# Editing a minibinder against a DUF2505 family protein

A lone lysine stands out in this binding site, a positive charge on a surface made mostly of hydrophobic side chains and prolines. The target is a DUF2505 family protein from Actinomycetes, possibly just one domain of it, and the binder has 84 residues and three helices.

Target sequence: MKVTRNATYALTPELVMDILAEEDFQNEKCRLTYALSWDSAIQVERNRVVIQTRRVMPTDPLPEVARGFVGETFSIHETQTWTGPDDRGLFVAELRVHVQGAPISVAGARRLTPKDAASTHDQIDLKISASIPIIGRKIEEAAAPAVAAGVDIETELLAKRAE

Starting binder: DDDDEDEEEKEKLEEEEKEFEEIFDEALEELENYKENPDGDLEEFIKKFFSKLAEELKKFKYINKSAKKAFIIILLYNLLFKLQ

Nothing here was measured: every structure and every effect on binding comes from computation.

At the start, the binder's first helix lies against the target's Ile134, Ile135 and Ile139 and forms salt bridges with that lysine, Lys138. The second helix covers target residues from Pro61 to Phe69, and the third runs between these regions. Each mutant is built on and compared with the baseline, the best design so far.

## Lys47Gly/Ala54Ser

Both positions lie in the binder's second helix. Lys47 grazes the target's Pro63, while Ala54 sits against the target's Val65, Ala66 and Phe69. Should the binder carry these edits, its predicted affinity will hold about steady. The contacts persist, suggesting that serine is small enough to fit where alanine does. The baseline stays.

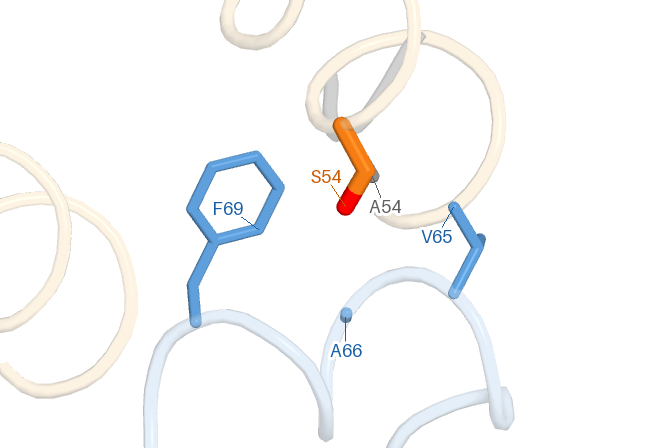
Ala54Ser beside the target's Val65, Ala66 and Phe69, with the old side chain gray, the new one orange and target residues blue. Each close-up shows one of several predicted models, with close polar atoms joined by dashes; the text goes by what most predictions agree on, which may be fewer bonds.

## Lys69Leu/Tyr77Arg

In the third helix, Lys69 touches the target's Val70 and Gly101 and hydrogen-bonds to the backbone of its Gln100. Tyr77 rests on target Met57 and Phe74 and hydrogen-bonds to the target's Pro58 backbone. This pair probably leaves the binder holding less tightly, according to the prediction.

Leu69 touches target Val70 and Ala102, and Arg77 keeps only target Phe74. Both hydrogen bonds vanish, and a charge replaces a ring on a hydrophobic patch. Either change could be costly, and neither is kept.

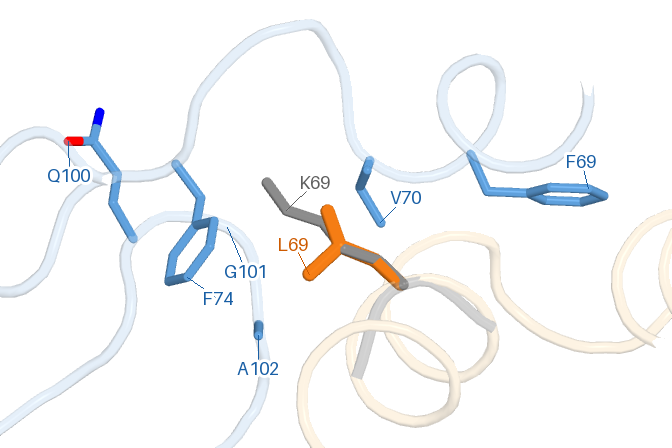
Lys69Leu with the target's Val70, Gln100, Gly101 and Ala102.

## Ser51Thr/Asn64Ser

Ser51, in the second helix, brushes the target's Pro63 and Val65; Asn64, in a binder loop, has no lasting partner. The predicted affinity class is essentially unaltered. Thr51 settles against target Val65 and Ser64 stays clear, but this small addition seems to buy nothing. The baseline is unchanged.

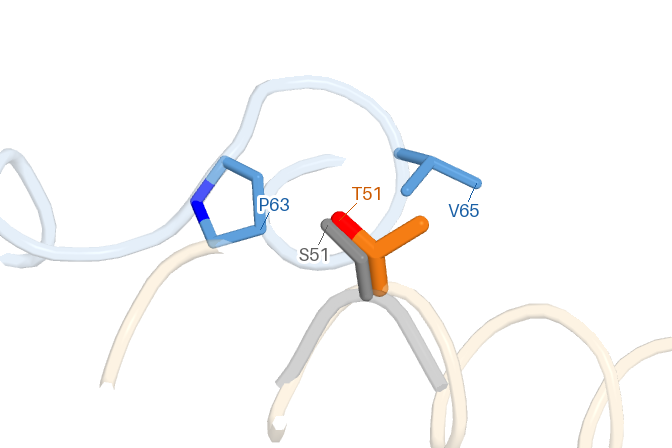
Ser51Thr near the target's Pro63 and Val65.

## Ala70Val/Tyr77Ile

Let's return to the third helix, where Ala70 touches the target's Ile104 and Tyr77 lies on its Met57 and Phe74. These edits are predicted to hurt binding.

The binder's Val70 adds target Ala102, Pro103 and Ile139. Ile77 touches target Phe74 and Ala146 but loses Met57 and the backbone hydrogen bond, while binder Glu21 loses its salt bridge. Losing the tyrosine is a plausible cause, shared with Lys69Leu/Tyr77Arg, though not isolated. The mutant is dropped.

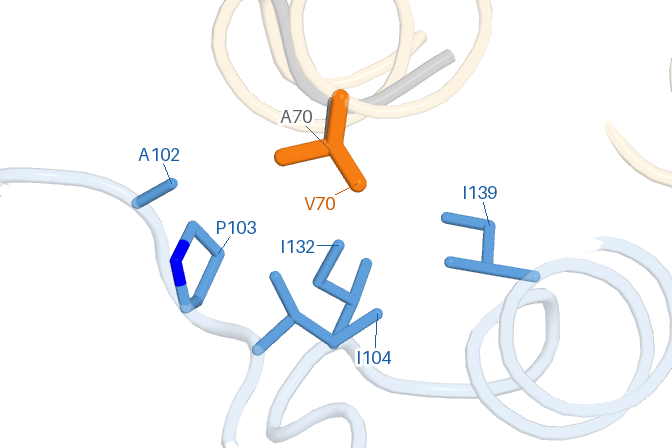
Ala70Val among the target's Ala102, Pro103, Ile104, Ile132 and Ile139.

## Asp25Glu/Leu57Tyr

Asp25, in the first helix, forms a salt bridge with the target's Lys138, and Leu57, in the second, leans on its Phe69. Following these edits, the target is expected to be bound worse than by the baseline.

Both new residues keep the same partners, salt bridge included, so their contacts offer no explanation. Shifts in nearby packing hint that the larger side chains disturb the fit. Neither edit is retained.

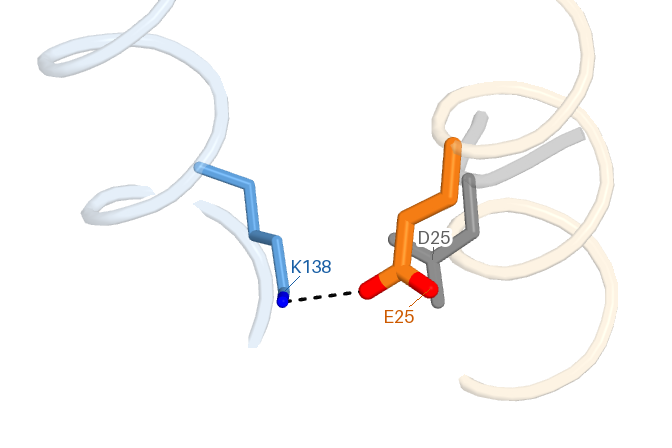
Asp25Glu next to the target's Lys138.

## Glu21Ile/Ile74Gln

Glu21, in the first helix, lies on the target's Ile134 and Ile135 and pairs with its Lys138. Ile74, in the third, meets target Ile104, Ile139, Ala142 and Ala143. In this mutant, the modelled bond with the target is about as strong as in the baseline.

Ile21 touches only target Lys138, without a salt bridge, and Gln74 loses target Ile139. New contacts may compensate, such as binder Glu17 with target Ile135 and binder Ala70 with target Ile139. The baseline stands.

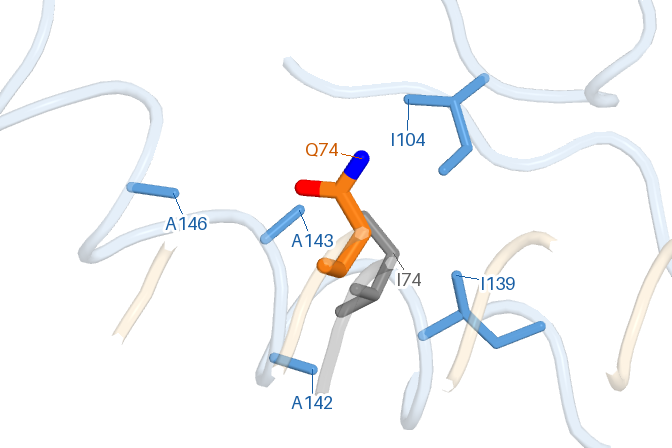
Ile74Gln with the target's Ile104, Ile139, Ala142 and Ala143.

## Ile74Val/Leu76Tyr

This mutant shortens Ile74, which sits between the target's Ile104 and its helix around Ala142, and enlarges Leu76, which touches target Leu62. Should the binder carry both edits, its predicted affinity will rise.

Val74 gives up target Ile104 but holds the rest, and Tyr76 spans target Pro61 and Leu62. Binder Ser51 and Lys58 gain target Pro63 and Val65 respectively, although Tyr77 loses its hydrogen bond. Aromatic rings stack well on proline, which may explain the gain, but the edits are not separated. Both enter the baseline.

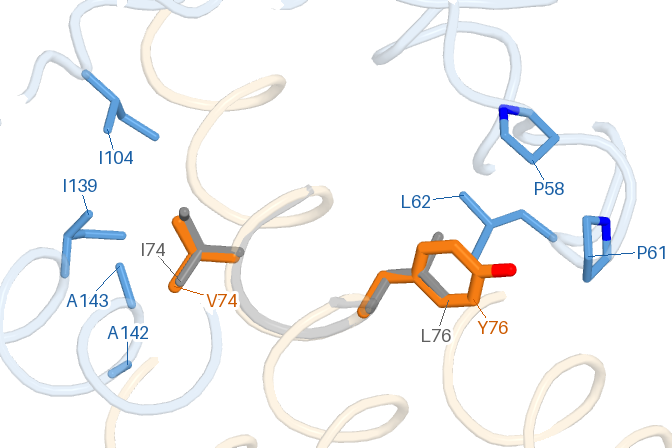
Ile74Val and Leu76Tyr with the target's Pro61, Leu62, Ile104, Ile139, Ala142 and Ala143.

## Ala54Phe/Phe71Leu

Ala54 faces the target's Val65, Ala66 and Phe69, while Phe71, in the third helix, just reaches target Ile135 and Ile139. The prediction is that this pair leaves the binder holding far less tightly.

Phe54 keeps the same neighbors, but binder Ser51, Leu57 and Lys58 all lose contacts, as though the ring props the second helix away. Leu71 only grazes target Ile139 and may contribute to the loss. Both edits are discarded.

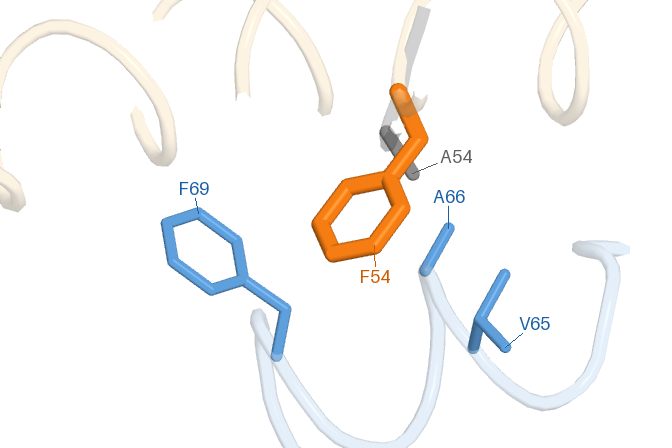
Ala54Phe against the target's Val65, Ala66 and Phe69.

## Leu28Met/Ala70Leu

Leu28, in the first helix, hardly reaches the target's Ala142, and Ala70 touches only its Ile104. The predicted affinity class for this pair is improved.

Met28 now rests on target Ala142, and Leu70 spreads across target Ala102, Pro103, Ile104, Ile132 and Ile139. The longer side chains plausibly bury more hydrophobic surface, though their shares are unknown. Both join the baseline.

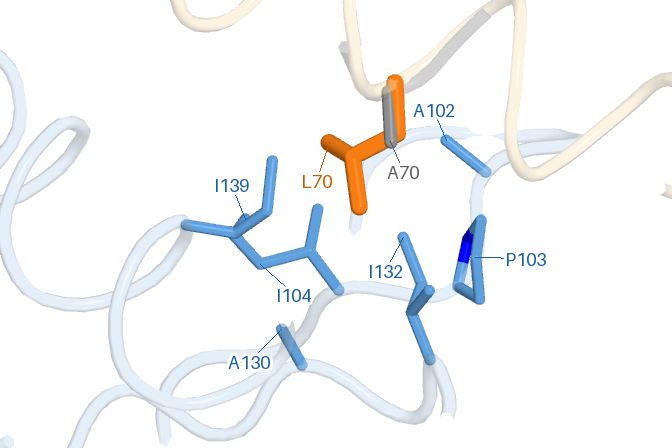
Ala70Leu among the target's Ala102, Pro103, Ile104, Ile132 and Ile139.

## Leu80Gln/Gln84Asn

Next, consider the binder's C-terminal end, where neither Leu80 nor Gln84 has a stable target contact in the baseline. The edits are predicted to make no real difference to binding. The replacements also stay clear of the target, which likely explains the result. The baseline holds.

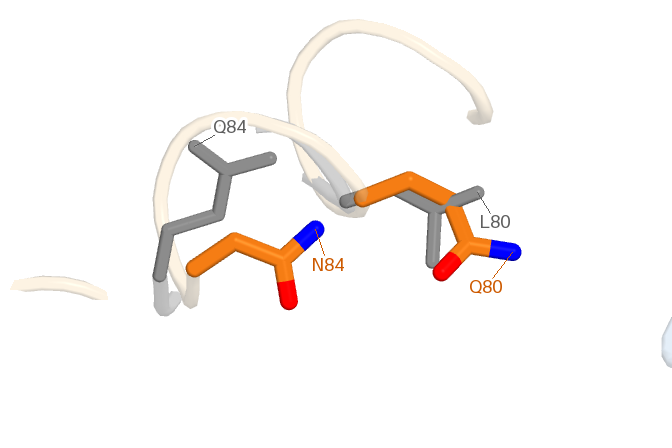
Leu80Gln and Gln84Asn, with no target residue near enough to draw.

## Lys47Ile/Lys82Arg

Lys47 skims the target's Pro61 and Pro63, and Lys82, late in the third helix, has no regular partner. Following these edits, the target is expected to be bound about as well as by the baseline. Ile47 only brushes target Pro63 and Arg82 gains nothing, so both seem too peripheral to matter. Neither is adopted.

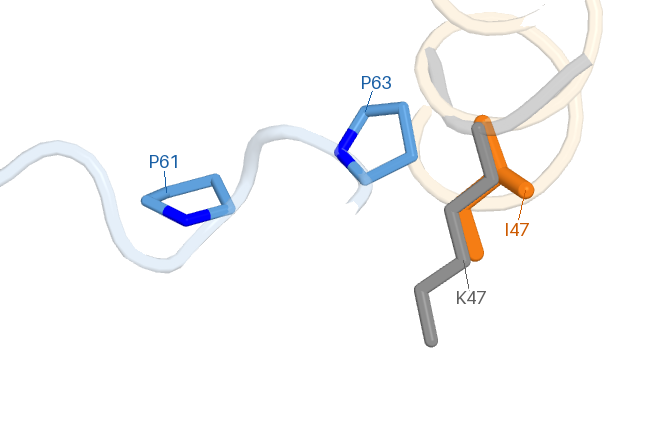
Lys47Ile near the target's Pro61 and Pro63.

## Asn33Asp/Lys47Ile

The same edit at Lys47, beside the target's prolines, now comes with one at Asn33, a first-helix residue away from the interface. In this mutant, the computed bond is roughly as strong as in the baseline. Asp33 finds no partner, and Ile47 again grazes target Pro63. Binder Leu83 gains target Pro145 without apparent benefit, and the baseline stays.

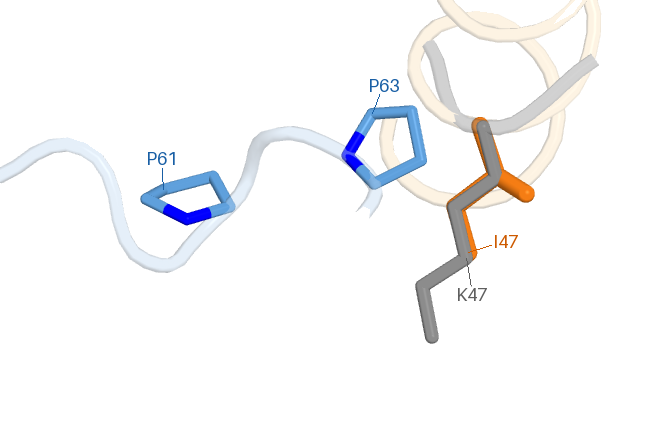
Lys47Ile with the target's Pro61 and Pro63.

## Glu21Ile/Ser51Thr

Glu21 still bridges to the target's Lys138 and covers its Ile134 and Ile135, while Ser51 now rests on target Pro63. Should the binder carry these edits, its predicted affinity will fall sharply.

Ile21 retains only nonpolar contact with target Lys138, Thr51 moves to target Val65, and binder Lys69 loses its hydrogen bond. The lost salt bridge is a suspect, yet Glu21Ile was tolerated alongside Ile74Gln in the starting design, so any cost appears to depend on context. The mutant is set aside.

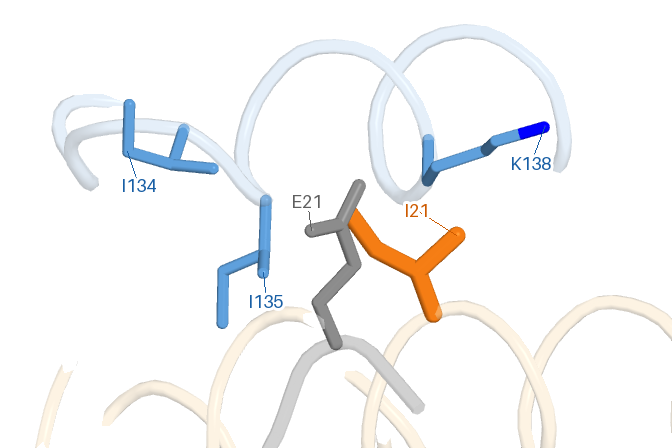
Glu21Ile beside the target's Ile134, Ile135 and Lys138.

## Glu21Ser/Ser66Thr

Here Glu21, partner to the target's Lys138, changes together with Ser66, a third-helix residue that skims target Gly101, Ala102 and Pro103. The binder probably ends up holding less tightly, the prediction suggests.

Ser21 hydrogen-bonds to target Lys138 but misses both isoleucines, and Thr66 settles on target Gly101. On this baseline, a short neutral side chain may be a poor substitute for glutamate's charge and reach. Neither edit is kept.

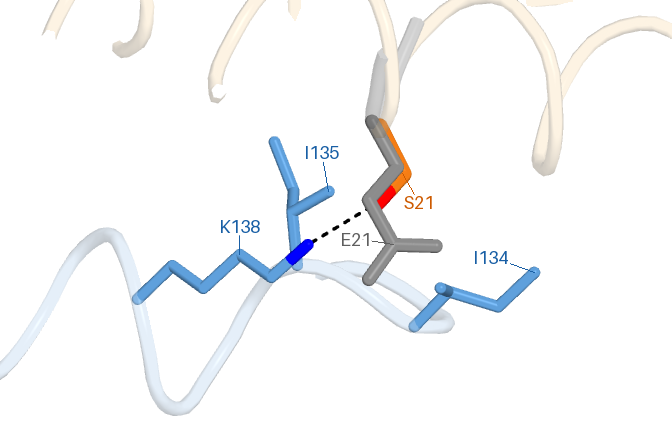
Glu21Ser with the target's Ile134, Ile135 and Lys138.

## Lys47Ile/Ser51Thr

Both residues face the target's proline-rich loop, Lys47 lightly and Ser51 resting on target Pro63. The predicted affinity class is much the same as the baseline's.

Ile47 grazes target Pro63, and Thr51 again switches to target Val65. Since that switch is tolerated here, Glu21Ile looks like the main cause of the drop in Glu21Ile/Ser51Thr. The baseline is unchanged.

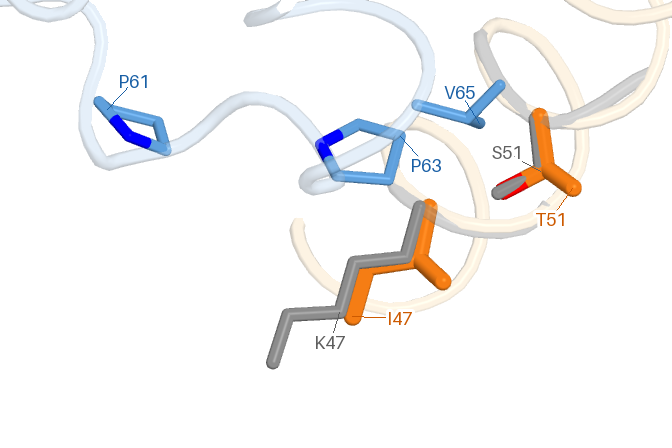
Ser51Thr and Lys47Ile near the target's Pro61, Pro63 and Val65.

## Leu70Ala/Phe81Tyr

Let's revisit Leu70, which spans the target's patch around Ile104 and Ile132, together with Phe81, which lies on target Ala146 and Ala149. These edits are predicted to leave binding about where it is.

Ala70 retreats to target Ile104 alone, while Tyr81 keeps phenylalanine's partners. Either the tyrosine compensates or leucine's broad contact is worth less than it looks, in which case Met28 may account for more of the earlier gain. The baseline keeps Leu70 and Phe81.

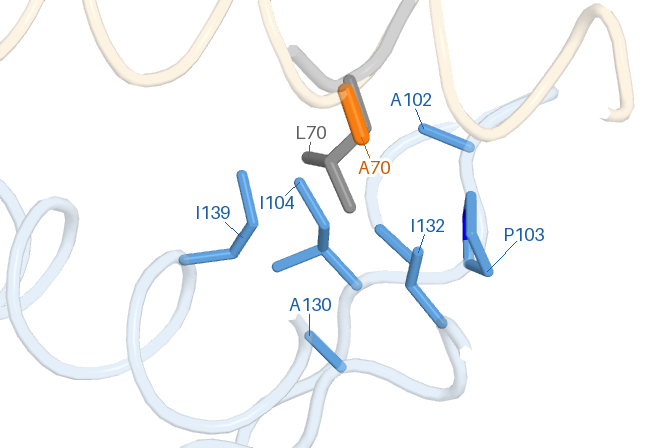
Leu70Ala with the target's Ala102, Pro103, Ile104, Ile132 and Ile139.

## Lys18Gly/Glu55Gln

Lys18, in the first helix, lightly touches the target's Ile134, as Glu55, in the second, does its Val65. Following these edits, the target is expected to be bound about as well as before. Both contacts remain glancing, so these charges seem to add little. The baseline stands.

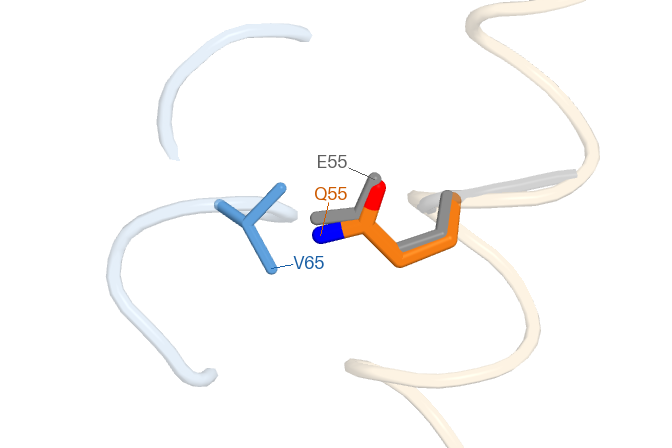
Glu55Gln near the target's Val65.

## Glu21Lys/Phe71Asp

Glu21 pairs with the target's Lys138, and Phe71 now rests on target Ile135. In this mutant, the predicted bond with the target is far weaker than in the baseline.

No reliable bound arrangement emerges, so new contacts cannot be described. Chemically, Lys21 would face a like charge and Asp71 would put a carboxylate against a hydrophobic side chain; either could be disruptive. Both edits are dropped.

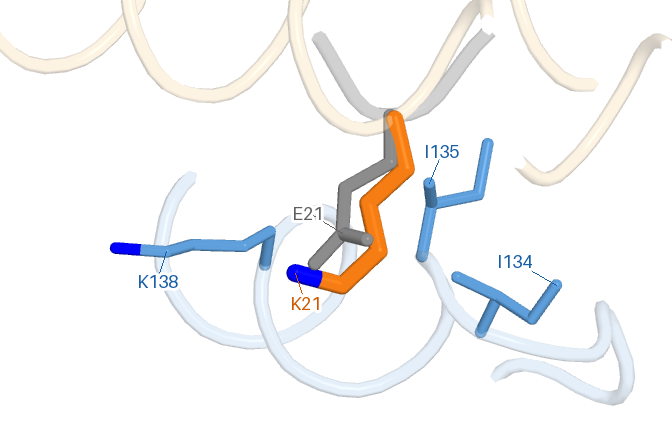
Glu21Lys with the target's Ile134, Ile135 and Lys138.

## The final design

The best design carries Leu28Met/Ala70Leu/Ile74Val/Leu76Tyr. It is predicted to bind better than the starting binder, with a confidently modelled interface.

Final binder: DDDDEDEEEKEKLEEEEKEFEEIFDEAMEELENYKENPDGDLEEFIKKFFSKLAEELKKFKYINKSAKKLFIIVLYYNLLFKLQ

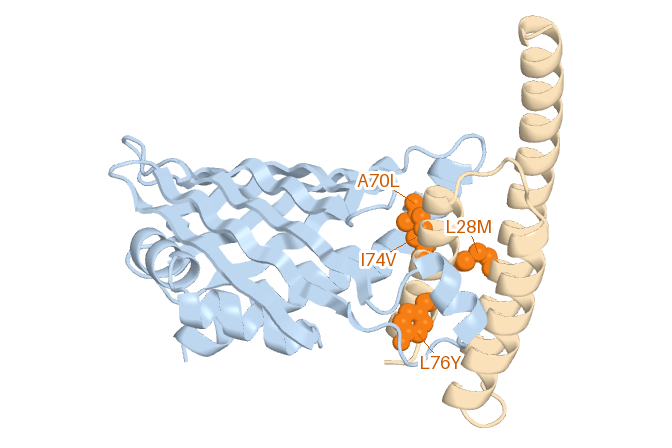
The final complex, with the target pale blue, the binder pale orange and the side chains that differ from the start as orange spheres.

## What this target wants from a binder

The predictions favor hydrophobic coverage with acidic partners for the target's Lys138. In the binder's first helix, Glu21 and Asp25 supply the charge, while Phe20, Phe24 and Met28 cover target Ile135, Ile139 and Ala142. Every mutant that replaces Glu21 on the improved baseline fares worse.

In the second helix, Phe50 covers target Leu62 and Pro63, and Leu57 meets target Phe69. Position 54 appears to need a small residue, alanine or serine.

In the third helix, the predictions favor valine at 74 together with tyrosine at 76, over the target's Pro61 and Leu62. Leucine at 70 helps when paired with Met28, though it may be dispensable. Tyr77 and Phe71 are best kept aromatic, Phe81 tolerates tyrosine, and Lys69 and Asn78 provide hydrogen bonds to the target backbone.

Because the edits come in pairs, the cautions remain inferences: avoid bulk at 54, positive charge at 21, a charge at 71 or 77, and lengthening 25 and 57 together. Edits at the binder's rim, such as positions 18, 47 and 55, or off the interface bring little predicted change.